Biochemist: A phenylalanine flanked by arginines stands out in this site on a PspA/IM30 family protein from a Deltaproteobacteria bacterium.

The target sequence is: MTLPPLSIMGRLKDLLRANTRSLLQSDRLDRFLARLITLLEKLRNRIRTVEMELEEIEEERVLLLKAAESTEKQAKEARAQGRDEEAESLEEQTHHFRRRYEAFDEIYQRLKQQVETLRVKYRELEEIRKAAQTRMAPDFDLDAKFDALEREIAENAVEDELQELKKRLEQEK

The starting minibinder, 69 residues long, is: MSKEEEKKFLRIEEVSLIIKAFEAAIKILRIAAKGPGGDDEKKLEKLFDEFDEAVDALEEVVEELKALE

Structure prediction before any mutation:
């Protein structure tokens, strides 16, 4: 597990201590900060992986729709030929595929809404960081430290994408 | 329930718990950013408990997802 640079987390700790005084015991604050750092890492990883999950769910929805259409067509053909038991079985399969399609559609919509909520919460965090900067001494530049951290994370994500692309190109040779 | 369906529901629960933990964390940080008020200490104690509860539940869901791998 890779943590953000220590200097930025130290400044978050200083911010909390300066503005909370000693409202909480040091152990609770230290535990909160350690878990928040881990949560921020999970958030960044989750946003990317949830977007991949949404793509997988969309692919599954398409397959279920095609399966339902295929079994429905086969059921109608079987009924036209007097094969009623086969038609009934295919109709039950069609209903099964459609129920699963609806379930995956609900999952897709829920996850899509959750990703948007996560992005809103991330923007709220940025607003809080900017407000805290205004209340601190003028020579303390928390915004520059957050900007540097965000650039490092974005650069690592691009590098990871480039490495994955290189692997795919090598496998296709 | 199949393993694939269980994974999808656990994924939804995982994201919900991340959001819940973030909501508590954001409220804690808002209090810190404004400076302490009269009742902020008791309010902060509840928020730290909510944050810890959400993160504890999240860790359990992550372990369940790993077990399905």
């Amino acid at each position: 597990m890779t943590l953000p640079p220590l200097s930025i987390m130290g400044r978050l700790k200083d911010l909390l201590r300066a503005n909370t005084r000693s409202l909480l015991q040091s152990d609770r604050l230290d535990r909160f900060l350690a878990r928040l750092i881990t949560l921020l890492e999970k958030l960044r990883n989750r946003i990317r992986t949830v977007e991949m999950e949404l793509e997988e769910i969309e692919e599954e929805r398409v397959l279920l729709l095609k399966a339902a259409e295929s079994t429905e067509k086969q059921a109608k053909e079987a009924r036209a030929q007097g094969r009623d038991e086969e038609a009934e079985s295919l109709e039950e399969q069609t209903h099964h595929f459609r129920r699963r399609y609806e379930a995956f559609d609900e999952i897709y919509q829920r996850l899509k809404q959750q990703v948007e909520t996560l992005r809103v919460k991330y923007r709220e965090l940025e607003e809080i960081r900017k407000a805290a900067q205004t209340r601190m001494a003028p020579d303390f530049d928390l915004d520059a430290k957050f900007d540097a951290l965000e650039r490092e994370i974005a650069e690592n994500a691009v590098e990871d994408e480039l490495q994955e692309l290189k692997k795919r190109l090598e496998q296709e040779k | 329930m199949s393993k694939e369906e269980e994974k999808k529901f656990l994924r939804i629960e995982e994201v919900s718990l991340i959001i819940k933990a973030f909501e508590a964390a954001i409220k804690i940080l808002r209090i810190a950013a404004k400076g302490p008020g009269g009742d902020d200490e008791k309010k902060l104690e509840k928020l730290f408990d909510e944050f810890d509860e959400a993160v504890d539940a999240l860790e359990e869901v992550v372990e369940e997802l790993k077990a399905l791998e």

How does the binder meet that phenylalanine, F32?

Structural biologist: It surrounds it with A25 and I28 from its first helix and F48 and F51 from its second. All the complexes here are modelled, so structures and binding outcomes are predictions rather than measurements.

Biochemist: The first step is V15N, in the binder's first helix. What happens?

Structural biologist: Predicted affinity rises, and this becomes the current lead. Valine rests against target Q114 and L118, whereas asparagine hydrogen-bonds to R46 and Q114. An amide probably suits these polar neighbors because it offers bonds that valine's side chain cannot.

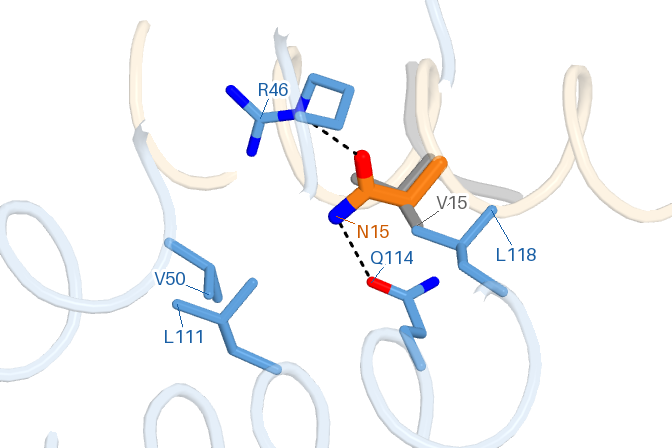
V15N near target R46, Q114 and L118, with the old side chain gray, the new one orange and target residues blue. Only one of the repeated predictions is pictured each time, with dashes for its possible hydrogen bonds; the description keeps to bonds found in a majority of the models.

Biochemist: What about I18T with A33L, along the same helix?

Structural biologist: The pair is predicted to be beneficial, and both are kept. Threonine gives up isoleucine's contact with target L39 but retains L118. Leucine preserves the backbone hydrogen bond to target R135 and adds packing against I128, A131 and A132. Binder F22 also gains target L36, L118 and L125. Fuller hydrophobic packing may explain the result, though neither substitution is tested alone.

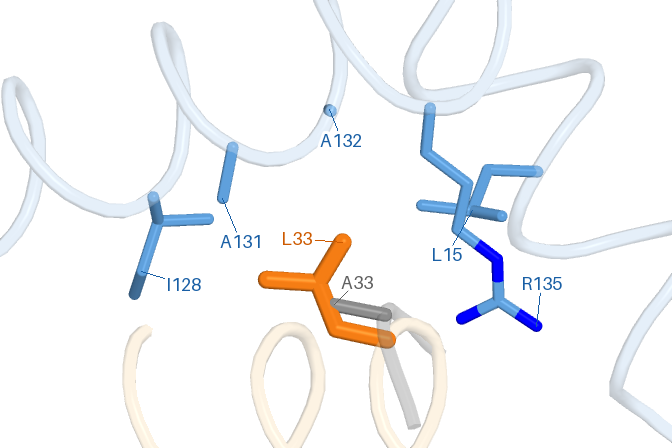
A33L among target L15, I128, A131, A132 and R135.

Biochemist: How does F22L fare alongside E41R, in the second helix?

Structural biologist: Predicted binding is about the same, so the current lead stands. Leucine keeps target L39, L43 and K121 but loses the ring's reach to L36, L40, L118 and L125. Binder E41 only grazes target R21, while arginine hydrogen-bonds to the backbone of L23. A loss and a gain may be cancelling.

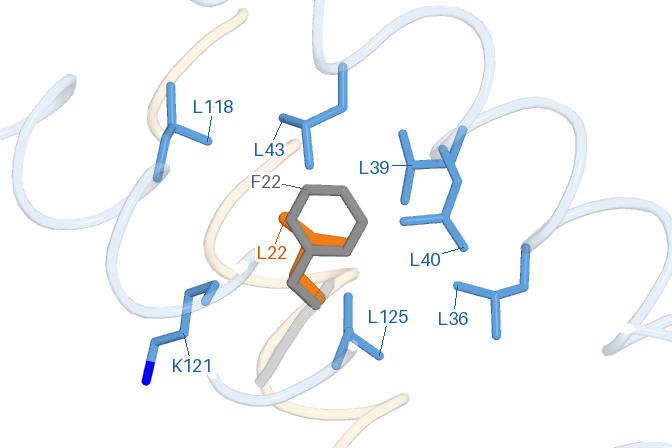
F22L with target L36, L39, L40, L43, L118, K121 and L125.

Biochemist: And E41Y, E45W and V55Q together, all in the second helix?

Structural biologist: The set is predicted to be neutral and is dropped. Tyrosine, like the glutamate before it, hardly meets the target. Tryptophan turns a marginal contact with target R28 into packing, and glutamine stays against R35 while adding a hydrogen bond to its backbone. Losses elsewhere, including binder F51's contact with target L39, may offset these additions.

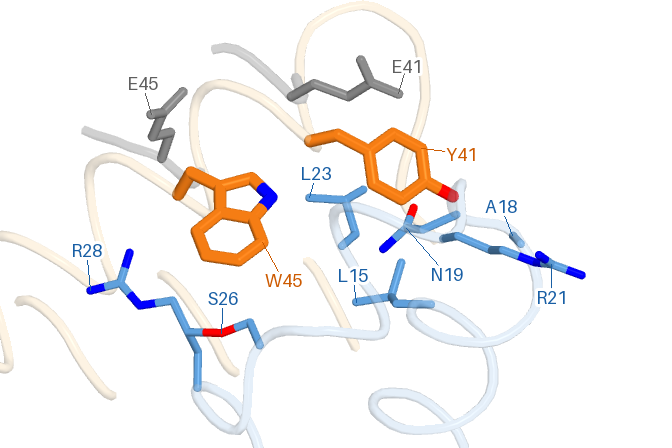
E45W and E41Y near target N19, R21, L23 and R28.

Biochemist: What comes of K8I and E45Y, one in each helix?

Structural biologist: Predicted affinity holds level, and neither is kept. Isoleucine retains lysine's contact with target I57 and trades F104 for I107, apparently an even exchange. Tyrosine only brushes target S22 and R28, leaving position 45 peripheral.

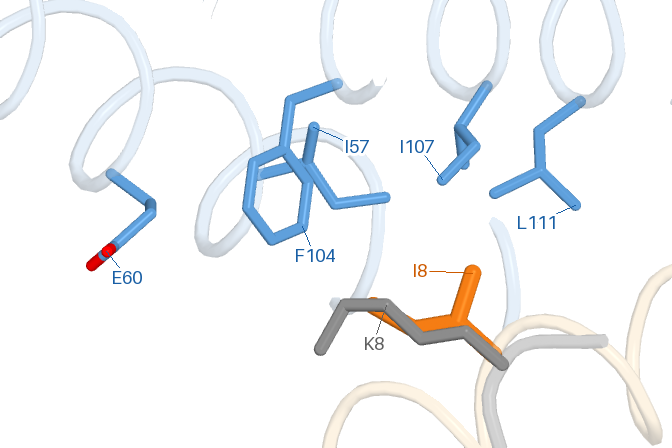
K8I beside target I57, F104 and I107.

Biochemist: E4R reverses a charge near the binder's amino terminus. What is the effect?

Structural biologist: It is predicted to be neutral, so E4 stays. Glutamate has no consistent partner, and arginine forms a salt bridge with target E60. Such a pairing at the interface edge may barely repay the cost of shedding water and ordering a flexible side chain.

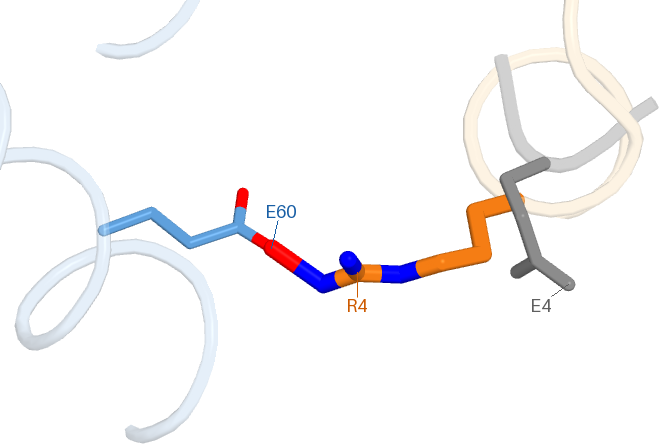
E4R with target E60.

Biochemist: The next step combines K8Y, K34R and E41R. How does it compare?

Structural biologist: This design is expected to be a stronger binder and becomes the current lead. Tyrosine keeps lysine's contacts with target I57 and F104, adds E53 and I107, and hydrogen-bonds to E56. A ring tipped with a hydroxyl seems suited to that partly hydrophobic, partly acidic patch. Binder K7 also gains a salt bridge to target E56. Position 34 still only skims target R135, while R41 again bonds to the backbone of target L23. Tyrosine is a plausible contributor, but its effect is not isolated.

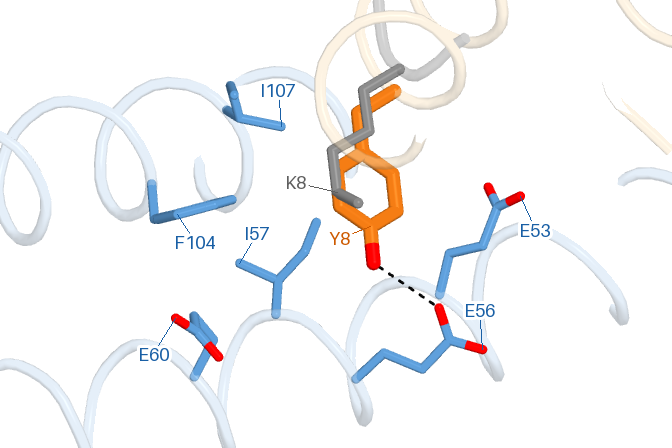
K8Y among target E53, E56, I57, F104 and I107.

Biochemist: What does F51M do in the second helix?

Structural biologist: Predicted binding is essentially unchanged, and phenylalanine stays. Methionine keeps the contacts with target F32, R35 and L36 and loses L39. A flexible hydrophobic chain seems able to cover much of what the ring does.

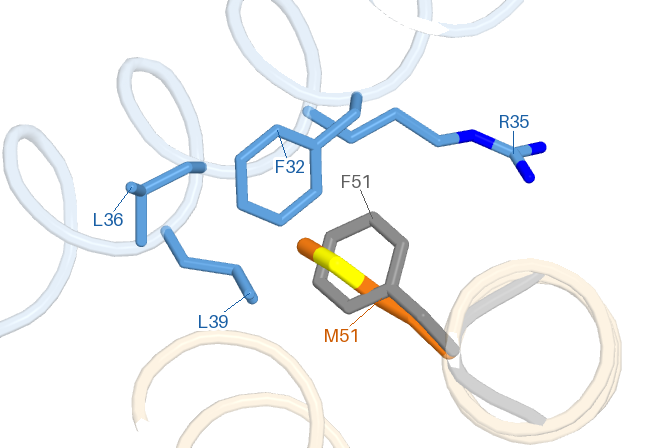
F51M against target F32, R35, L36 and L39.

Biochemist: And E5R with I26V, in the first helix?

Structural biologist: Together they are predicted to be neutral and are left behind. Arginine loses glutamate's salt bridge to target R100 but still lies against F104. The shorter valine holds target L125 and I128 while releasing K121 and E124. The surviving hydrophobic contacts may be enough.

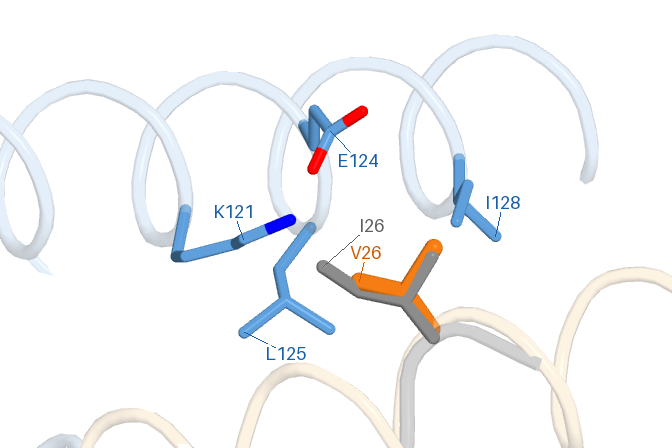
I26V near target K121, E124, L125 and I128.

Biochemist: D49E lengthens an acid in the second helix. Does that matter?

Structural biologist: Predicted affinity stays about level, so the current lead keeps aspartate. Its salt bridge to target R28 disappears with glutamate, which finds no lasting partner, and binder D52 loses its bridge to R28 too. The contacts do not explain why this costs so little.

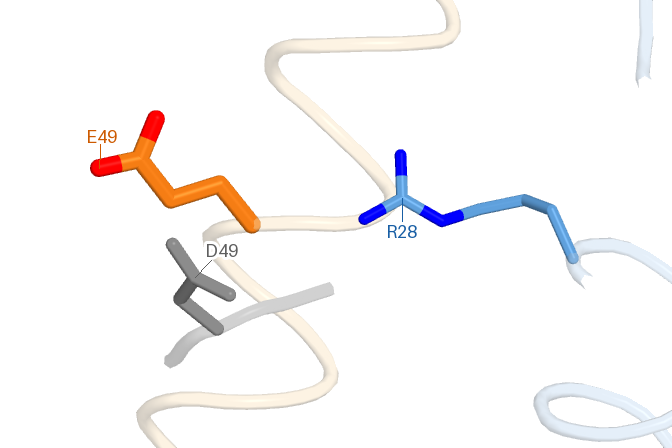
D49E beside target R28.

Biochemist: How about N15D in the first helix with E59I in the second?

Structural biologist: That design is predicted to bind worse and is set aside. Aspartate exchanges asparagine's hydrogen bond to target Q114 for a salt bridge to R46. Binder R11 loses its packing against target V50 and E53 and sits close to the like-charged R46. Isoleucine, meanwhile, gives up glutamate's salt bridge to target R35 and touches R168 instead. Disturbed charge pairing could be responsible, at either position or both.

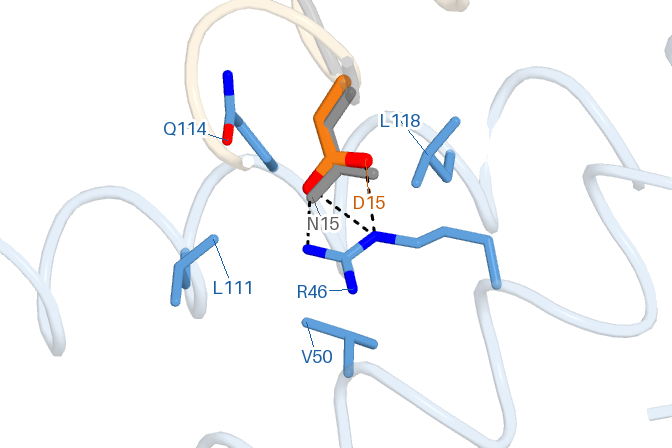
N15D with target R46, V50, Q114 and L118.

Biochemist: What follows from A32S, late in the first helix, plus E45W?

Structural biologist: The pair is predicted to be neutral, and neither carries forward. Serine keeps the backbone hydrogen bond to target N19 but loses alanine's contact with L16. Tryptophan makes only glancing contact with target L23, L24 and R28, so its bulk probably buries little more than glutamate does.

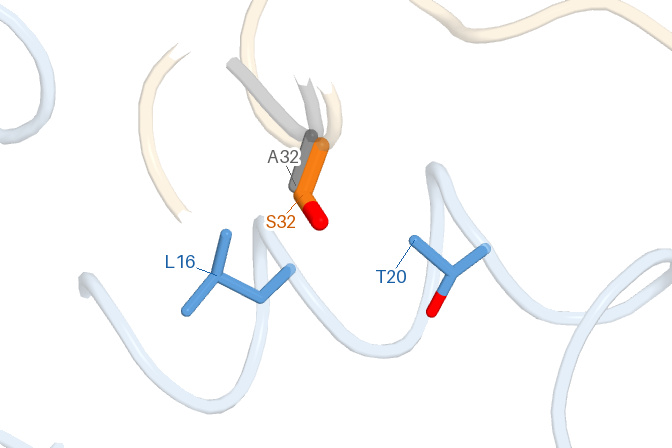
A32S near target L16 and T20.

Biochemist: And R34Q at the end of the first helix, with F48Y in the second?

Structural biologist: Predicted binding is comparable, leaving the current lead in place. Position 34 remains at the fringe of target R135. Tyrosine sits against target L24, R28 and F32 just as phenylalanine does, suggesting that either ring serves.

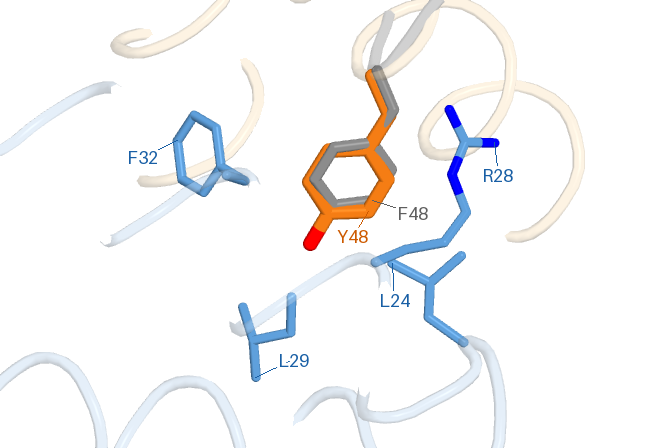
F48Y among target L24, R28, L29 and F32.

Biochemist: What happens with R11Q, L44E and F51M, spread over both helices?

Structural biologist: Predicted affinity falls sharply, and none is kept. Binder R11 lies along target V50, E53 and L111 and forms a salt bridge with E53, whereas glutamine retains only packing with E53. At position 44, a hydrophobic contact with target L24 gives way to a charged side chain against S22. Methionine now reaches only target F32, losing R35, L36 and L39. Since F51M alone is predicted to be neutral, suspicion falls on R11Q, L44E or the combination.

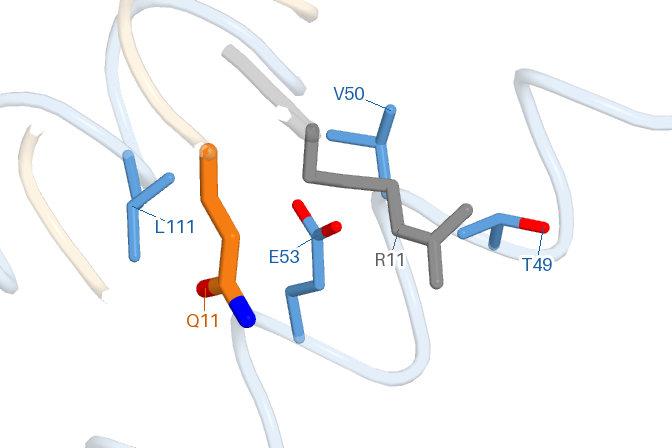
R11Q near target T49, V50, E53 and L111.

Biochemist: E23Q removes a charge from the first helix. How does that step turn out?

Structural biologist: It is predicted to be neutral, and E23 stays. Glutamine loses the salt bridge to target K121 and meets E150, while binder F9 picks up target L162, L165 and K166. These new partners suggest a different modelled arrangement, so the result says little about that salt bridge alone.

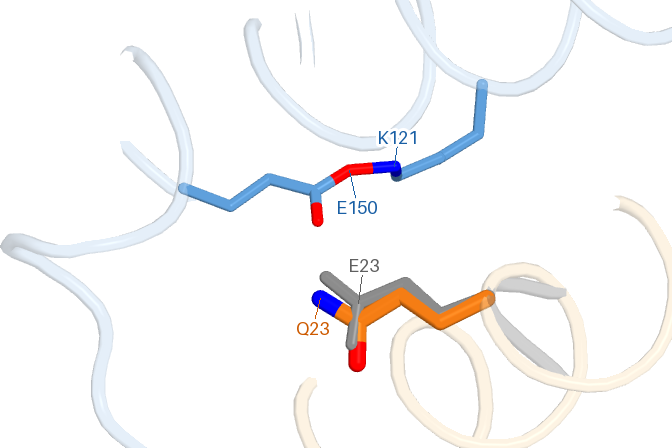
E23Q with target K121 and E150, the old binder superimposed on the new pose.

Biochemist: What about E4F, back near the amino terminus?

Structural biologist: Predicted affinity is much the same, and the substitution is not adopted. Phenylalanine leans on target F104 where glutamate has no stable contact, but binder T18 loses a hydrogen bond to target R46. As with arginine here, an added edge contact seems to bring little.

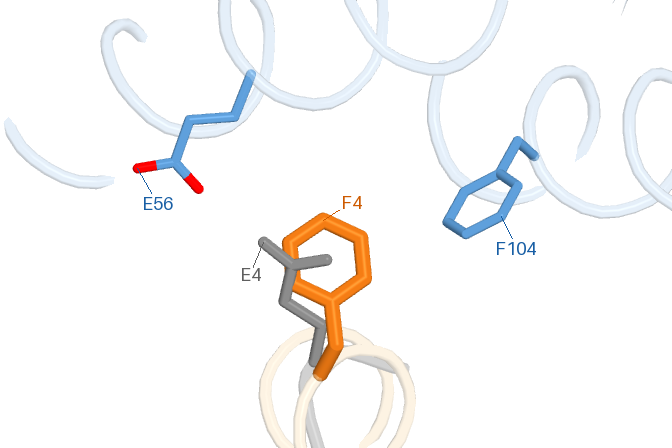
E4F beside target E56 and F104.

Biochemist: Which design comes out best overall?

Structural biologist: The one carrying K8Y, V15N, I18T, A33L, K34R and E41R. It is expected to be a far stronger binder than the starting design, and its interface is predicted with confidence.

Its sequence is: MSKEEEKYFLRIEENSLTIKAFEAAIKILRIALRGPGGDDRKKLEKLFDEFDEAVDALEEVVEELKALE

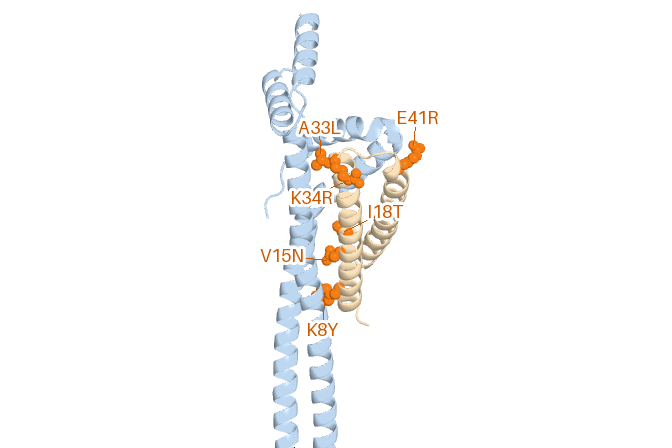
The whole final complex, with the target pale blue, the binder pale orange and side chains that differ from the start as orange spheres.

Biochemist: So what does this target want from a binder?

Structural biologist: The predictions favor a long hydrophobic face with well-matched polar groups. In the binder's first helix, F22 fills a leucine-rich patch, I26 and L29 cover target I128, and L33 extends the face to A132. Position 15 favors a neutral amide over valine beside target Q114. Tyrosine at 8, threonine at 18 and leucine at 33 belong to favorable combinations, though their separate contributions are unknown.

In the second helix, L44, F48 and F51 cover the surface around target L24 and F32, with tyrosine tolerated at 48 and methionine, on its own, at 51. Binder acids D52, D56 and E59 face target R35, while binder R11 pairs with target E53.

Added bulk at positions 4 and 45 brings no predicted gain. The combinations to avoid are an acid at 15 with loss of the acid at 59 and, above all, loss of R11 with a charge at 44 and methionine at 51.